User: The target is a bacterial HAD-superfamily hydrolase, subfamily IA, variant 3.

Target sequence: MKLVERPKAVFWDIDGTLITTEGLHFEVIRDWCAGHGYLLTEEANIELLGKTMPEKWAILQPRLPAGLTEDAFRADCACAYMAGLRADMMRPGPVAAVKRLHTLGVLQAAVSNGEAPVIEANLRVLGLWELMAFTVCGNDVACGKPAPDPYQEAARRAGLAPHECMAVEDSIVGVTSAVTGGLVTLAWPEADAGAPVELPGATLTLRDDADFPWAAFEA

Starting nanobody, numbered sequentially: QVQLQESGGGLVQAGESLRLSCAASGGISSISNLGWFRQAPGKEREFVASIATSRSYPYAMDFVKGRFTISRDNSKNTLYLQMNSLKPEDTAVYYCAAIVGDRFDTDENAYDYWGQGTQVTVSS

This is the structural model for those sequences.
């Protein structure tokens, strides 16, 4: 497997890509909803996956008692998430790749629908905060993933054309965002996610950590 | 008030080296990135390289990669640009610039503070 040309920057998704967080995010939102009389099932959580917190609020608000606010939802969930966050949630392969790309002098940033304090907490627990030149969070753009806006904003800050940048993603929402944005797109789904997931539009889908295209960066 | 003062410019022959310095003073702790821009005669000002204040993350554009090295001496609050293998097309006024807050950007409009510039002239 090969990239033809060295990417000038690599932009990393966080949730599911660098760190396994779906369970914690679900638990945090489920527990918050339950505290307000709404039982969030795993099936209902599927429609929240990959969305920004304001988008999740828009979906949840009609199912919750009147008088609750988006601000309380976002603040309480962020607090509970950060309290439950652990280093053993890391994905070792992708984290090692960030560190190795850094030693090669590659510009790296994180691109997430998440909120800035949550993104910072994730990167710090992984030991990656200081290896990222910047982050693009849900509040930095008008439209989060799957819209191309987050990856296009990352490319703009780096002073690069989208096709000069590589995105690393684990999900259809994120892959759609990066592909629509015109980026070289590497899909890196978790190996233990059950049946192999096809992520159409990705330039390359990794099935084994050893298949990361180091040759494109080391030439 | 952040103040930036460049020095080290001059006239050199192609293939030679120069080191530019930028002394920073005033509210430096609010600065997230220090960087270099350049403006050739008749051209728009362009980003050259930057280094994050809190992360020591050097970044340089491809047109100078391998030839220019950005660094910072925290004890002197001084930013450096080591320019090797200079070419006539590197002739420009070089500006030191700073961005406030936790941001990285290559767009000059994102930068809050600017030095007066130092002329670098590379003769063929």
């Amino acid at each position: 497997m090969k990239l033809v040309e060295r990417p000038k920057a690599v932009f990393w998704d966080i949730d599911g890509t660098l760190i396994t967080t779906e369970g914690l995010h679900f638990e945090v939102i489920r527990d918050w909803c339950a505290g307000h009389g709404y039982l969030l099932t795993e099936e209902a959580n599927i429609e929240l996956l990959g969305k920004t917190m304001p988008e999740k609020w828009a979906i949840l608000q009609p199912r919750l008692p009147a008088g609750l606010t988006e601000d309380a939802f976002r603040a309480d969930c962020a607090c509970a998430y950060m309290a439950g966050l652990r280093a053993d949630m890391m994905r070792p392969g992708p984290v090692a790749a960030v560190k190795r790309l850094h030693t090669l002098g590659v510009l790296q940033a994180a691109v997430s629908n998440g909120e800035a304090p949550v993104i910072e907490a994730n990167l710090r627990v992984l030991g990656l905060w200081e290896l990222m030149a910047f982050t693009v969070c849900g509040n930095d753009v008008a439209c989060g993933k799957p819209a191309p806006d987050p990856y296009q904003e990352a490319a703009r800050r780096a002073g690069l054309a989208p096709h000069e940048c590589m995105a690393v993603e684990d999900s259809i929402v994120g892959v759609t965002s990066a592909v629509t944005g015109g980026l070289v797109t590497l899909a890196w789904p978790e190996a233990d996610a059950g049946a192999p997931v096809e992520l159409p539009g990705a330039t390359l889908t990794l099935r084994d950590d050893a298949d990361f295209p180091w040759a494109a960066f080391e030439a | 008030q952040v103040q930036l003062q460049e020095s080290g410019g001059g006239l050199v022959q192609a293939g030679e080296s120069l080191r530019l310095s930028c002394a920073a003073s005033g509210g430096i702790s609010s600065i997230s990135n220090l960087g270099w821009f350049r403006q050739a005669p008749g051209k728009e000002r362009e980003f050259v390289a930057s280094i994050a204040t809190s992360r020591s993350y050097p970044y340089a554009m491809d047109f100078v990669k391998g030839r220019f090295t950005i660094s910072r001496d925290n004890s002197k609050n001084t930013l450096y640009l080591q320019m090797n293998s200079l070419k006539p097309e590197d002739t420009a006024v070089y500006y030191c610039a700073a961005i406030v807050g936790d941001r990285f950007d290559t767009d000059e409009n994102a930068y809050d503070y600017w030095g007066q510039g130092t002329q670098v002239t590379v003769s063929s």

All structures and binding outcomes here are computed, not measured.

The first step makes p.Leu34Met, p.Ala52Thr and p.Ala110Tyr, at binder positions with no steady target contact. What is the expected outcome?

Reply: Binding likely improves, and this becomes the running best. Tyr110 in CDR3 rests against target Arg156, while Met34 and Thr52 stay clear and binder Tyr57 loses its contacts with target His102 and Val106. An aromatic ring beside arginine plausibly helps, though no edit is isolated.

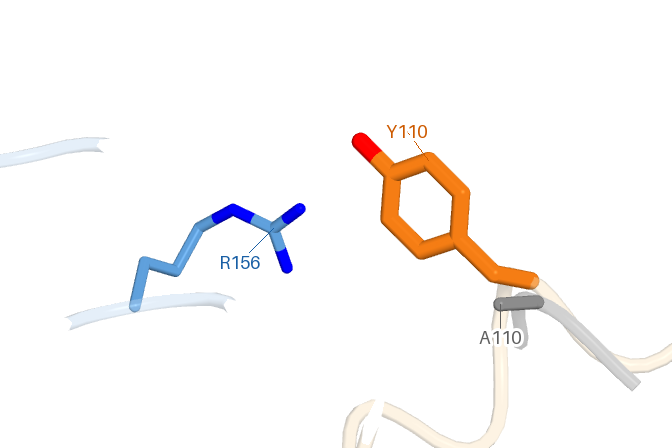
Close-up of p.Ala110Tyr by target Arg156, with the old side chain gray, the new one orange and target residues blue. The close-ups each come from a single predicted structure, whose polar contacts are dashed; a bond that most other predictions lack is treated as absent in the text.

User: In binder CDR2, Tyr57 lies against target Leu107 and Leu131 to Ala133 and hydrogen-bonds to the Gln108 backbone. Binder Tyr59 touches target Leu107 and bonds to the Ala158 backbone. Verdict on p.Tyr57Val with p.Tyr59Phe?

Reply: Predicted detrimental. Val57 reaches only target Leu131 and Ala133, and Phe59 keeps only Leu107. Losing both hydroxyls and a large ring probably loosens the grip.

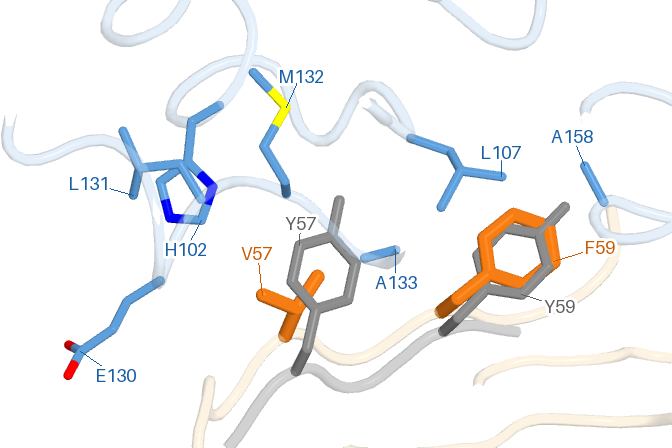
p.Tyr57Val and p.Tyr59Phe near target Leu107, Leu131, Ala133 and Ala158.

User: Binder Thr106 bonds to the backbone of target Arg157 and Gly159 and touches Ala158; binder Tyr110 meets target Arg156. Would p.Thr106Ser with p.Tyr110Asp strengthen binding?

Reply: No, it is predicted to weaken greatly. No reliable pose emerges, so contacts cannot explain it, though the missing methyl or ring may matter.

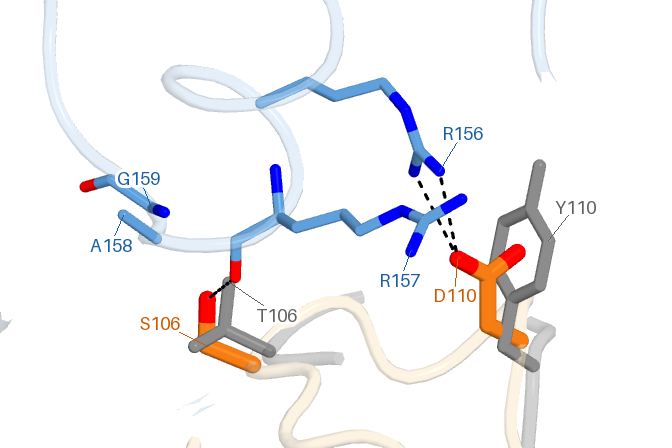
p.Thr106Ser and p.Tyr110Asp beside target Arg156 to Gly159.

User: Binder Phe104 sits against target Ala133, Phe134 and Arg157. What is expected from p.Phe104Arg, with p.Tyr57Phe at the Gln108 bond and p.Tyr110Gln at the Arg156 contact?

Reply: Binding is likely much impaired, and the binder's placement is uncertain. A positive charge near target Arg157 may be unwelcome, but the lost hydroxyl at 57 or ring at 110 could also be responsible.

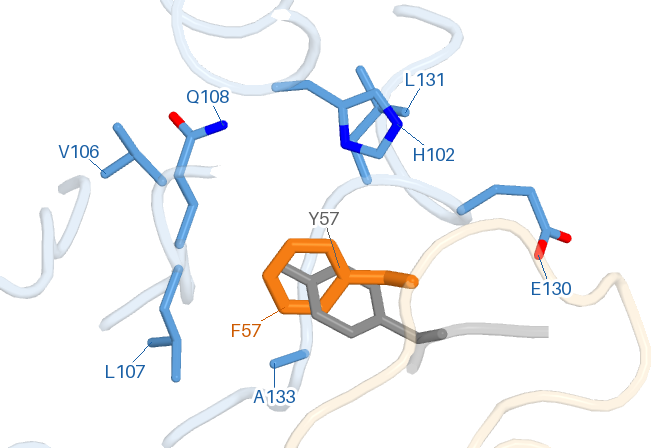
p.Tyr57Phe among target Leu107, Gln108, Leu131 and Ala133.

User: Verdict on p.Thr53Leu and p.Tyr111Ile, at binder positions that make no lasting target contact?

Reply: Predicted neutral, so the running best stays. Neither new side chain engages the target, which probably explains the tolerance.

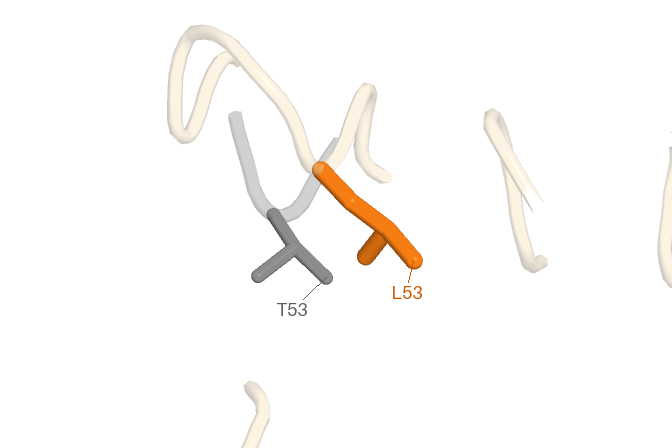
p.Thr53Leu, with no target residue close enough to draw.

User: Binder Asp107 forms a salt bridge with target Arg156, which binder Tyr110 also touches, and binder Tyr57 covers the patch around target Leu131. Would p.Tyr57His, p.Asp107Arg and p.Tyr110Asp tighten binding?

Reply: No, the prediction is far weaker binding. His57 only grazes its patch, Asp110 hardly reaches target Arg156, and Arg107 sets a like charge against that arginine. Repulsion and thinner packing probably both contribute.

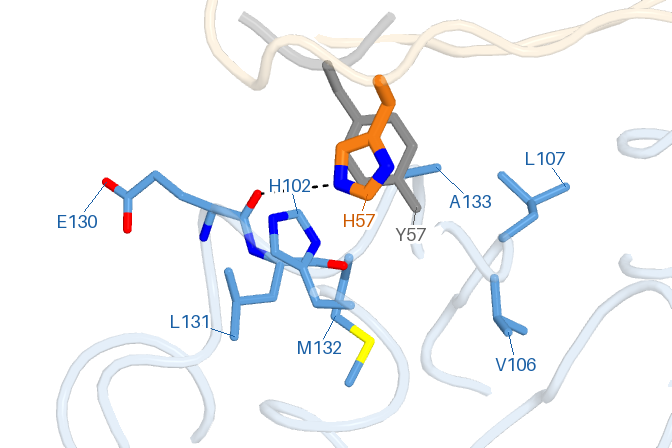
p.Tyr57His near target His102, Leu107 and Leu131 to Ala133.

User: Binder Arg55 leans on target Trp129 and Phe134 and bonds to the Met132 backbone, while binder Ser54 has no steady partner. What is expected from p.Ser54Asn and p.Arg55Val, with p.Tyr110Glu at the Arg156 contact?

Reply: Binding is likely much impaired. Val55 meets only target Glu130, and Asn54 and Glu110 hold nothing. Valine lacks arginine's reach and side-chain donors, and an acid at 110 seems a poor substitute for the ring, even near arginine.

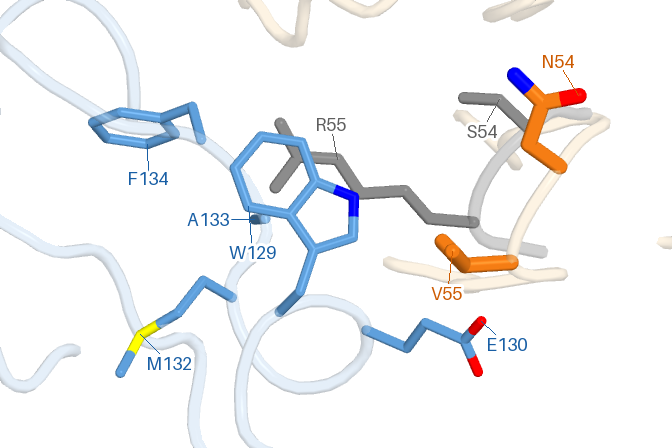
p.Arg55Val and p.Ser54Asn near target Trp129, Glu130, Met132 and Phe134.

User: Verdict on p.Arg55Phe and p.Tyr59His, replacing the binder residues that bond to target Met132 and Ala158?

Reply: Predicted strongly detrimental. Phe55 touches target Trp129 and Glu130 without the Met132 bond. The pose shifts: His59 moves to target Glu130 through Ala133, and binder Tyr57 loses Leu107, Gln108 and Met132. The original pair may hold CDR2 in register.

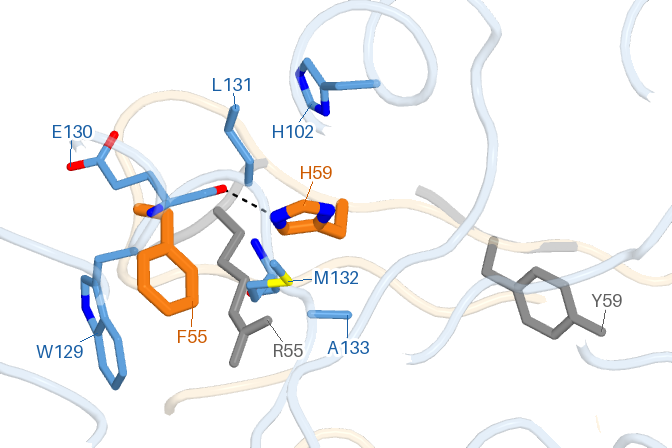
p.Tyr59His and p.Arg55Phe by target Trp129 to Ala133, with the old binder laid onto the new pose.

User: Binder Tyr59 contacts target Leu107 and Ala158, whereas binder Arg103 has no steady partner. Would p.Tyr59Phe with p.Arg103Asn bind more strongly?

Reply: No, it is expected to weaken. Phe59 keeps target Leu107 but cannot bond to Ala158, and Asn103 stays clear. The missing hydroxyl is the likeliest cause.

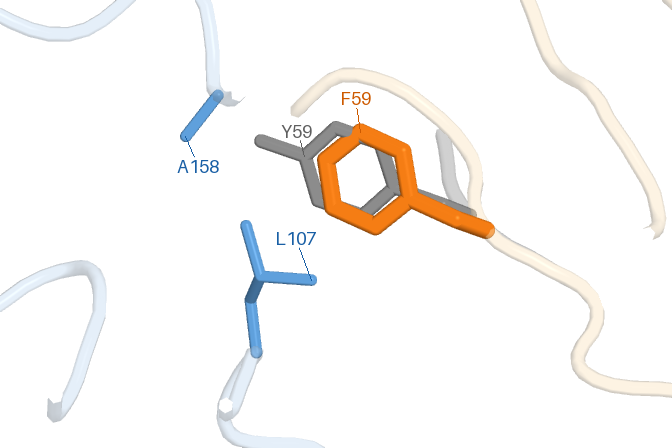
p.Tyr59Phe beside target Leu107 and Ala158.

User: What is expected from p.Ser54Ala at a noncontacting position, p.Tyr59Phe at the Ala158 bond, and p.Phe104Trp against target Ala133, Phe134 and Arg157?

Reply: Binding is likely impaired. Trp104 gains target Leu107 and Ala158 but leaves Arg157, Ala54 stays clear, and Phe59 again lacks its hydrogen bond. That loss may suffice, so tryptophan's own effect is unclear.

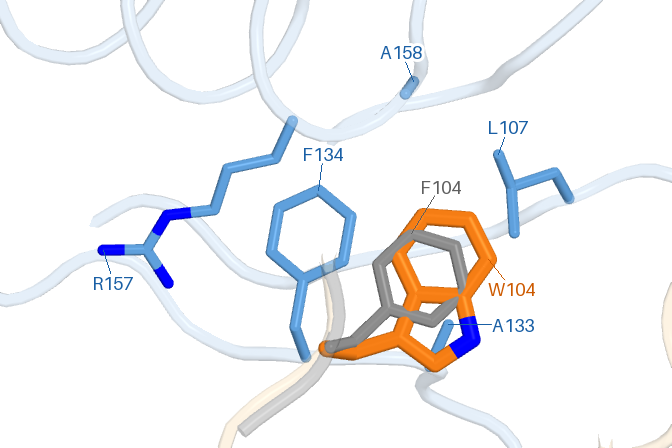
p.Phe104Trp among target Leu107, Ala133, Phe134, Arg157 and Ala158.

User: Verdict on p.Ser32Asp in CDR1 with p.Val100Asn and p.Asn109Glu in CDR3, where the binder makes no steady contact?

Reply: Predicted beneficial, and all are carried into the running best. None engages the target directly, but binder Arg103 gains a salt bridge with target Glu153, while binder Lys65 nears the like-charged target Arg6. The edits may act indirectly, through loop shape or overall charge.

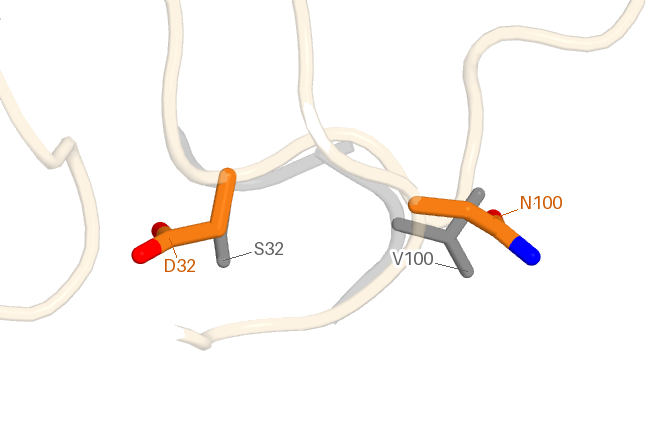
p.Ser32Asp and p.Val100Asn, with no target residue within drawing range.

User: Binder Arg103 now pairs with target Glu153, binder Asp105 pairs with Arg156 and touches Arg157, and binder Thr106 bonds to Arg157 and Gly159. Would p.Arg103His, p.Asp105Glu and p.Thr106Lys strengthen binding?

Reply: No, a large drop is predicted. Glu105 keeps the bridge to target Arg156, but His103 only touches Arg157, and Lys106 bonds to Ala158 instead of threonine's partners. Binder Tyr57 loses its Gln108 bond, and binder Asp62 its bridge to target Lys8. A long cationic side chain at 106 may disturb the close backbone fit.

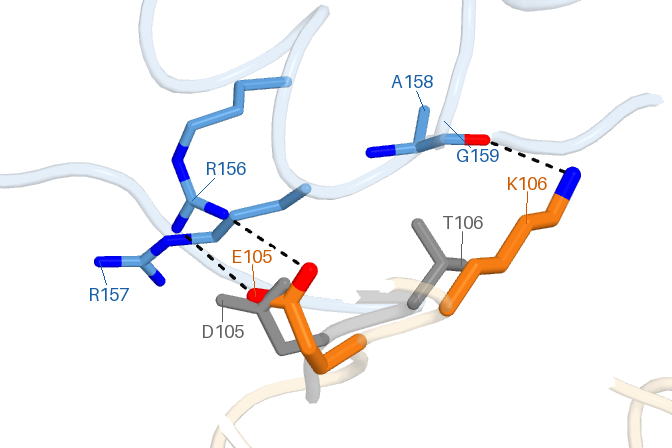
p.Thr106Lys and p.Asp105Glu along target Arg156 to Gly159.

User: What is expected from p.Asn33Leu in CDR1 and p.Ser56Asn in CDR2, where neither binder residue holds the target?

Reply: Binding likely improves, and both join the running best. Neither makes steady contact, but binder Tyr59 and Phe104 settle against target Ala158 and Arg157 respectively, and binder Arg55 trades Ala133 for Glu130. Subtly better loop seating is a possible reason.

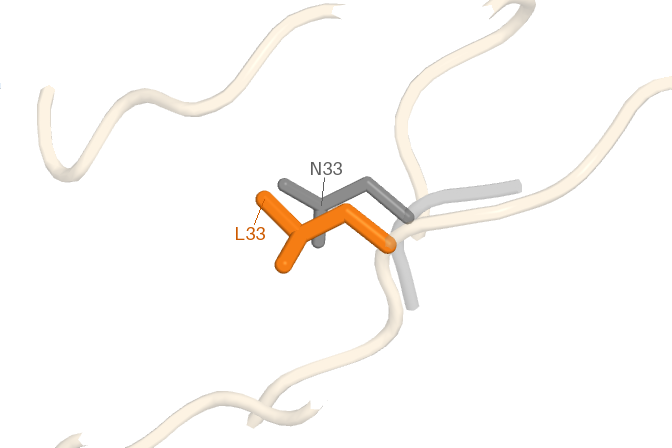
p.Asn33Leu, with no target residue near enough to show.

User: Binder Arg55 contacts target Trp129, Glu130 and Met132; Phe104 meets target Ala133, Phe134 and Arg157; and Tyr110 meets target Arg156. Verdict on p.Arg55Lys, p.Phe104Leu and p.Tyr110His?

Reply: Predicted strongly detrimental. Lys55 keeps only target Glu130, Leu104 trades Ala133 and Arg157 for Leu107 and Ala158, and His110 just brushes Arg156. The binder's links to target Gly105, Gln108 and Glu153 also go. Shape seems to matter beyond charge or hydrophobicity.

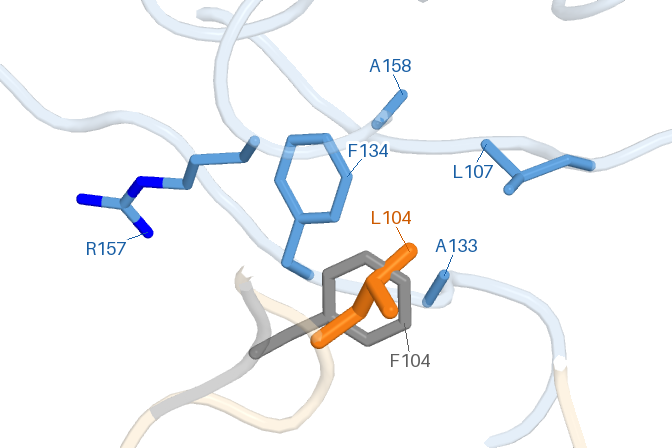
p.Phe104Leu among target Leu107, Ala133, Phe134, Arg157 and Ala158.

User: Binder Ile28 and Tyr111 have no steady target partners. Would p.Ile28Thr with p.Tyr111Trp strengthen binding?

Reply: No, predicted binding stays about the same, and neither is kept. Both remain clear of the target. Binder Arg55 gains a bond to the target Ala133 backbone, while binder Arg103 leaves both Glu153 and the repulsive Arg156 and Arg157, so the changes may cancel.

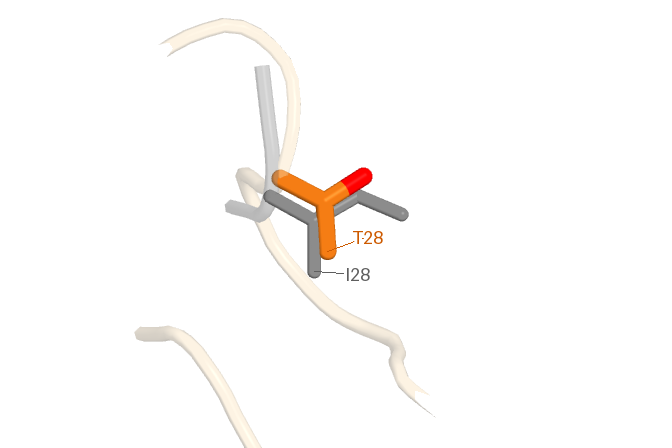
p.Ile28Thr, with no target residue close enough to draw.

User: What is expected from p.Arg103Gln and p.Phe104Val, at the binder's bridge to target Glu153 and its contact with Ala133, Phe134 and Arg157?

Reply: Binding is likely much impaired, with no dependable pose to interpret. Since the bridge disappears at little net cost in the previous step, the lost ring is the stronger suspect.

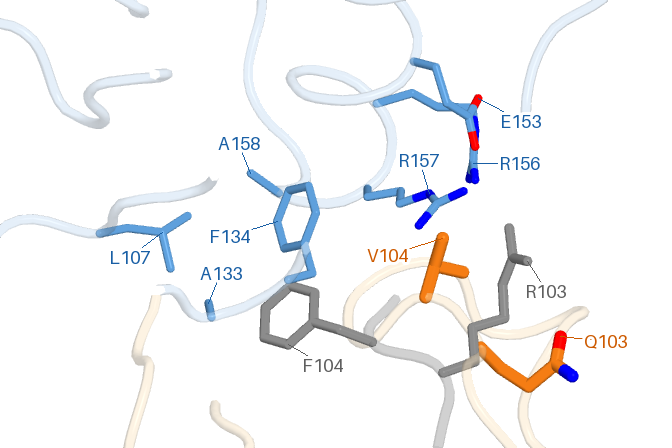
p.Phe104Val and p.Arg103Gln near target Phe134, Glu153 and Arg157, with the variant laid onto the earlier design's pose.

User: Which design is best overall, and what does this target want?

Reply: The best carries p.Ser32Asp, p.Asn33Leu, p.Leu34Met, p.Ala52Thr, p.Ser56Asn, p.Val100Asn, p.Asn109Glu and p.Ala110Tyr. It is predicted to bind far better than the start, with a confidently modelled interface.

Its sequence: QVQLQESGGGLVQAGESLRLSCAASGGISSIDLMGWFRQAPGKEREFVASITTSRNYPYAMDFVKGRFTISRDNSKNTLYLQMNSLKPEDTAVYYCAAINGDRFDTDEEYYDYWGQGTQVTVSS

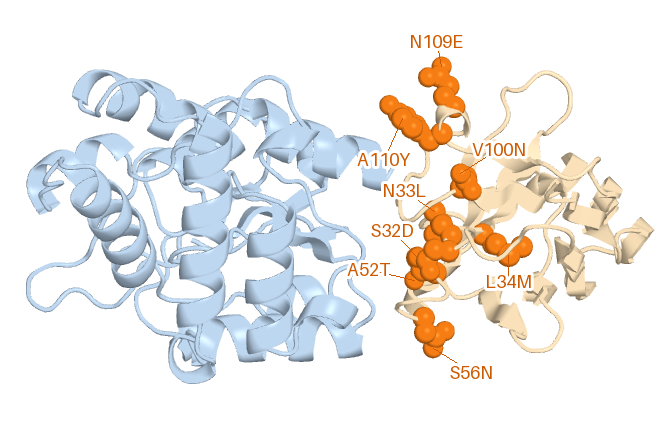
The whole final complex, with the target pale blue, the binder pale orange and side chains that differ from the start as orange spheres.

In binder CDR2, the predictions favor Arg55 reaching target Trp129 and the Met132 backbone, and tyrosines at 57 and 59, whose rings cover the patch around target Leu107 while their hydroxyls can bond to its backbone.

In CDR3, they favor Phe104 against target Phe134 and Arg157, a compact Thr106 along the target backbone at Arg157 to Gly159, and Asp105, Asp107 and Tyr110 around target Arg156. Framework Asp62 adds a salt bridge to target Lys8.

They disfavor shrinking these aromatics, removing the CDR2 hydroxyls, replacing Arg55, and putting positive charge at binder 104, 106 or 107, although these edits all come in combinations. The predicted gains come from keeping that core and changing positions that start outside the interface.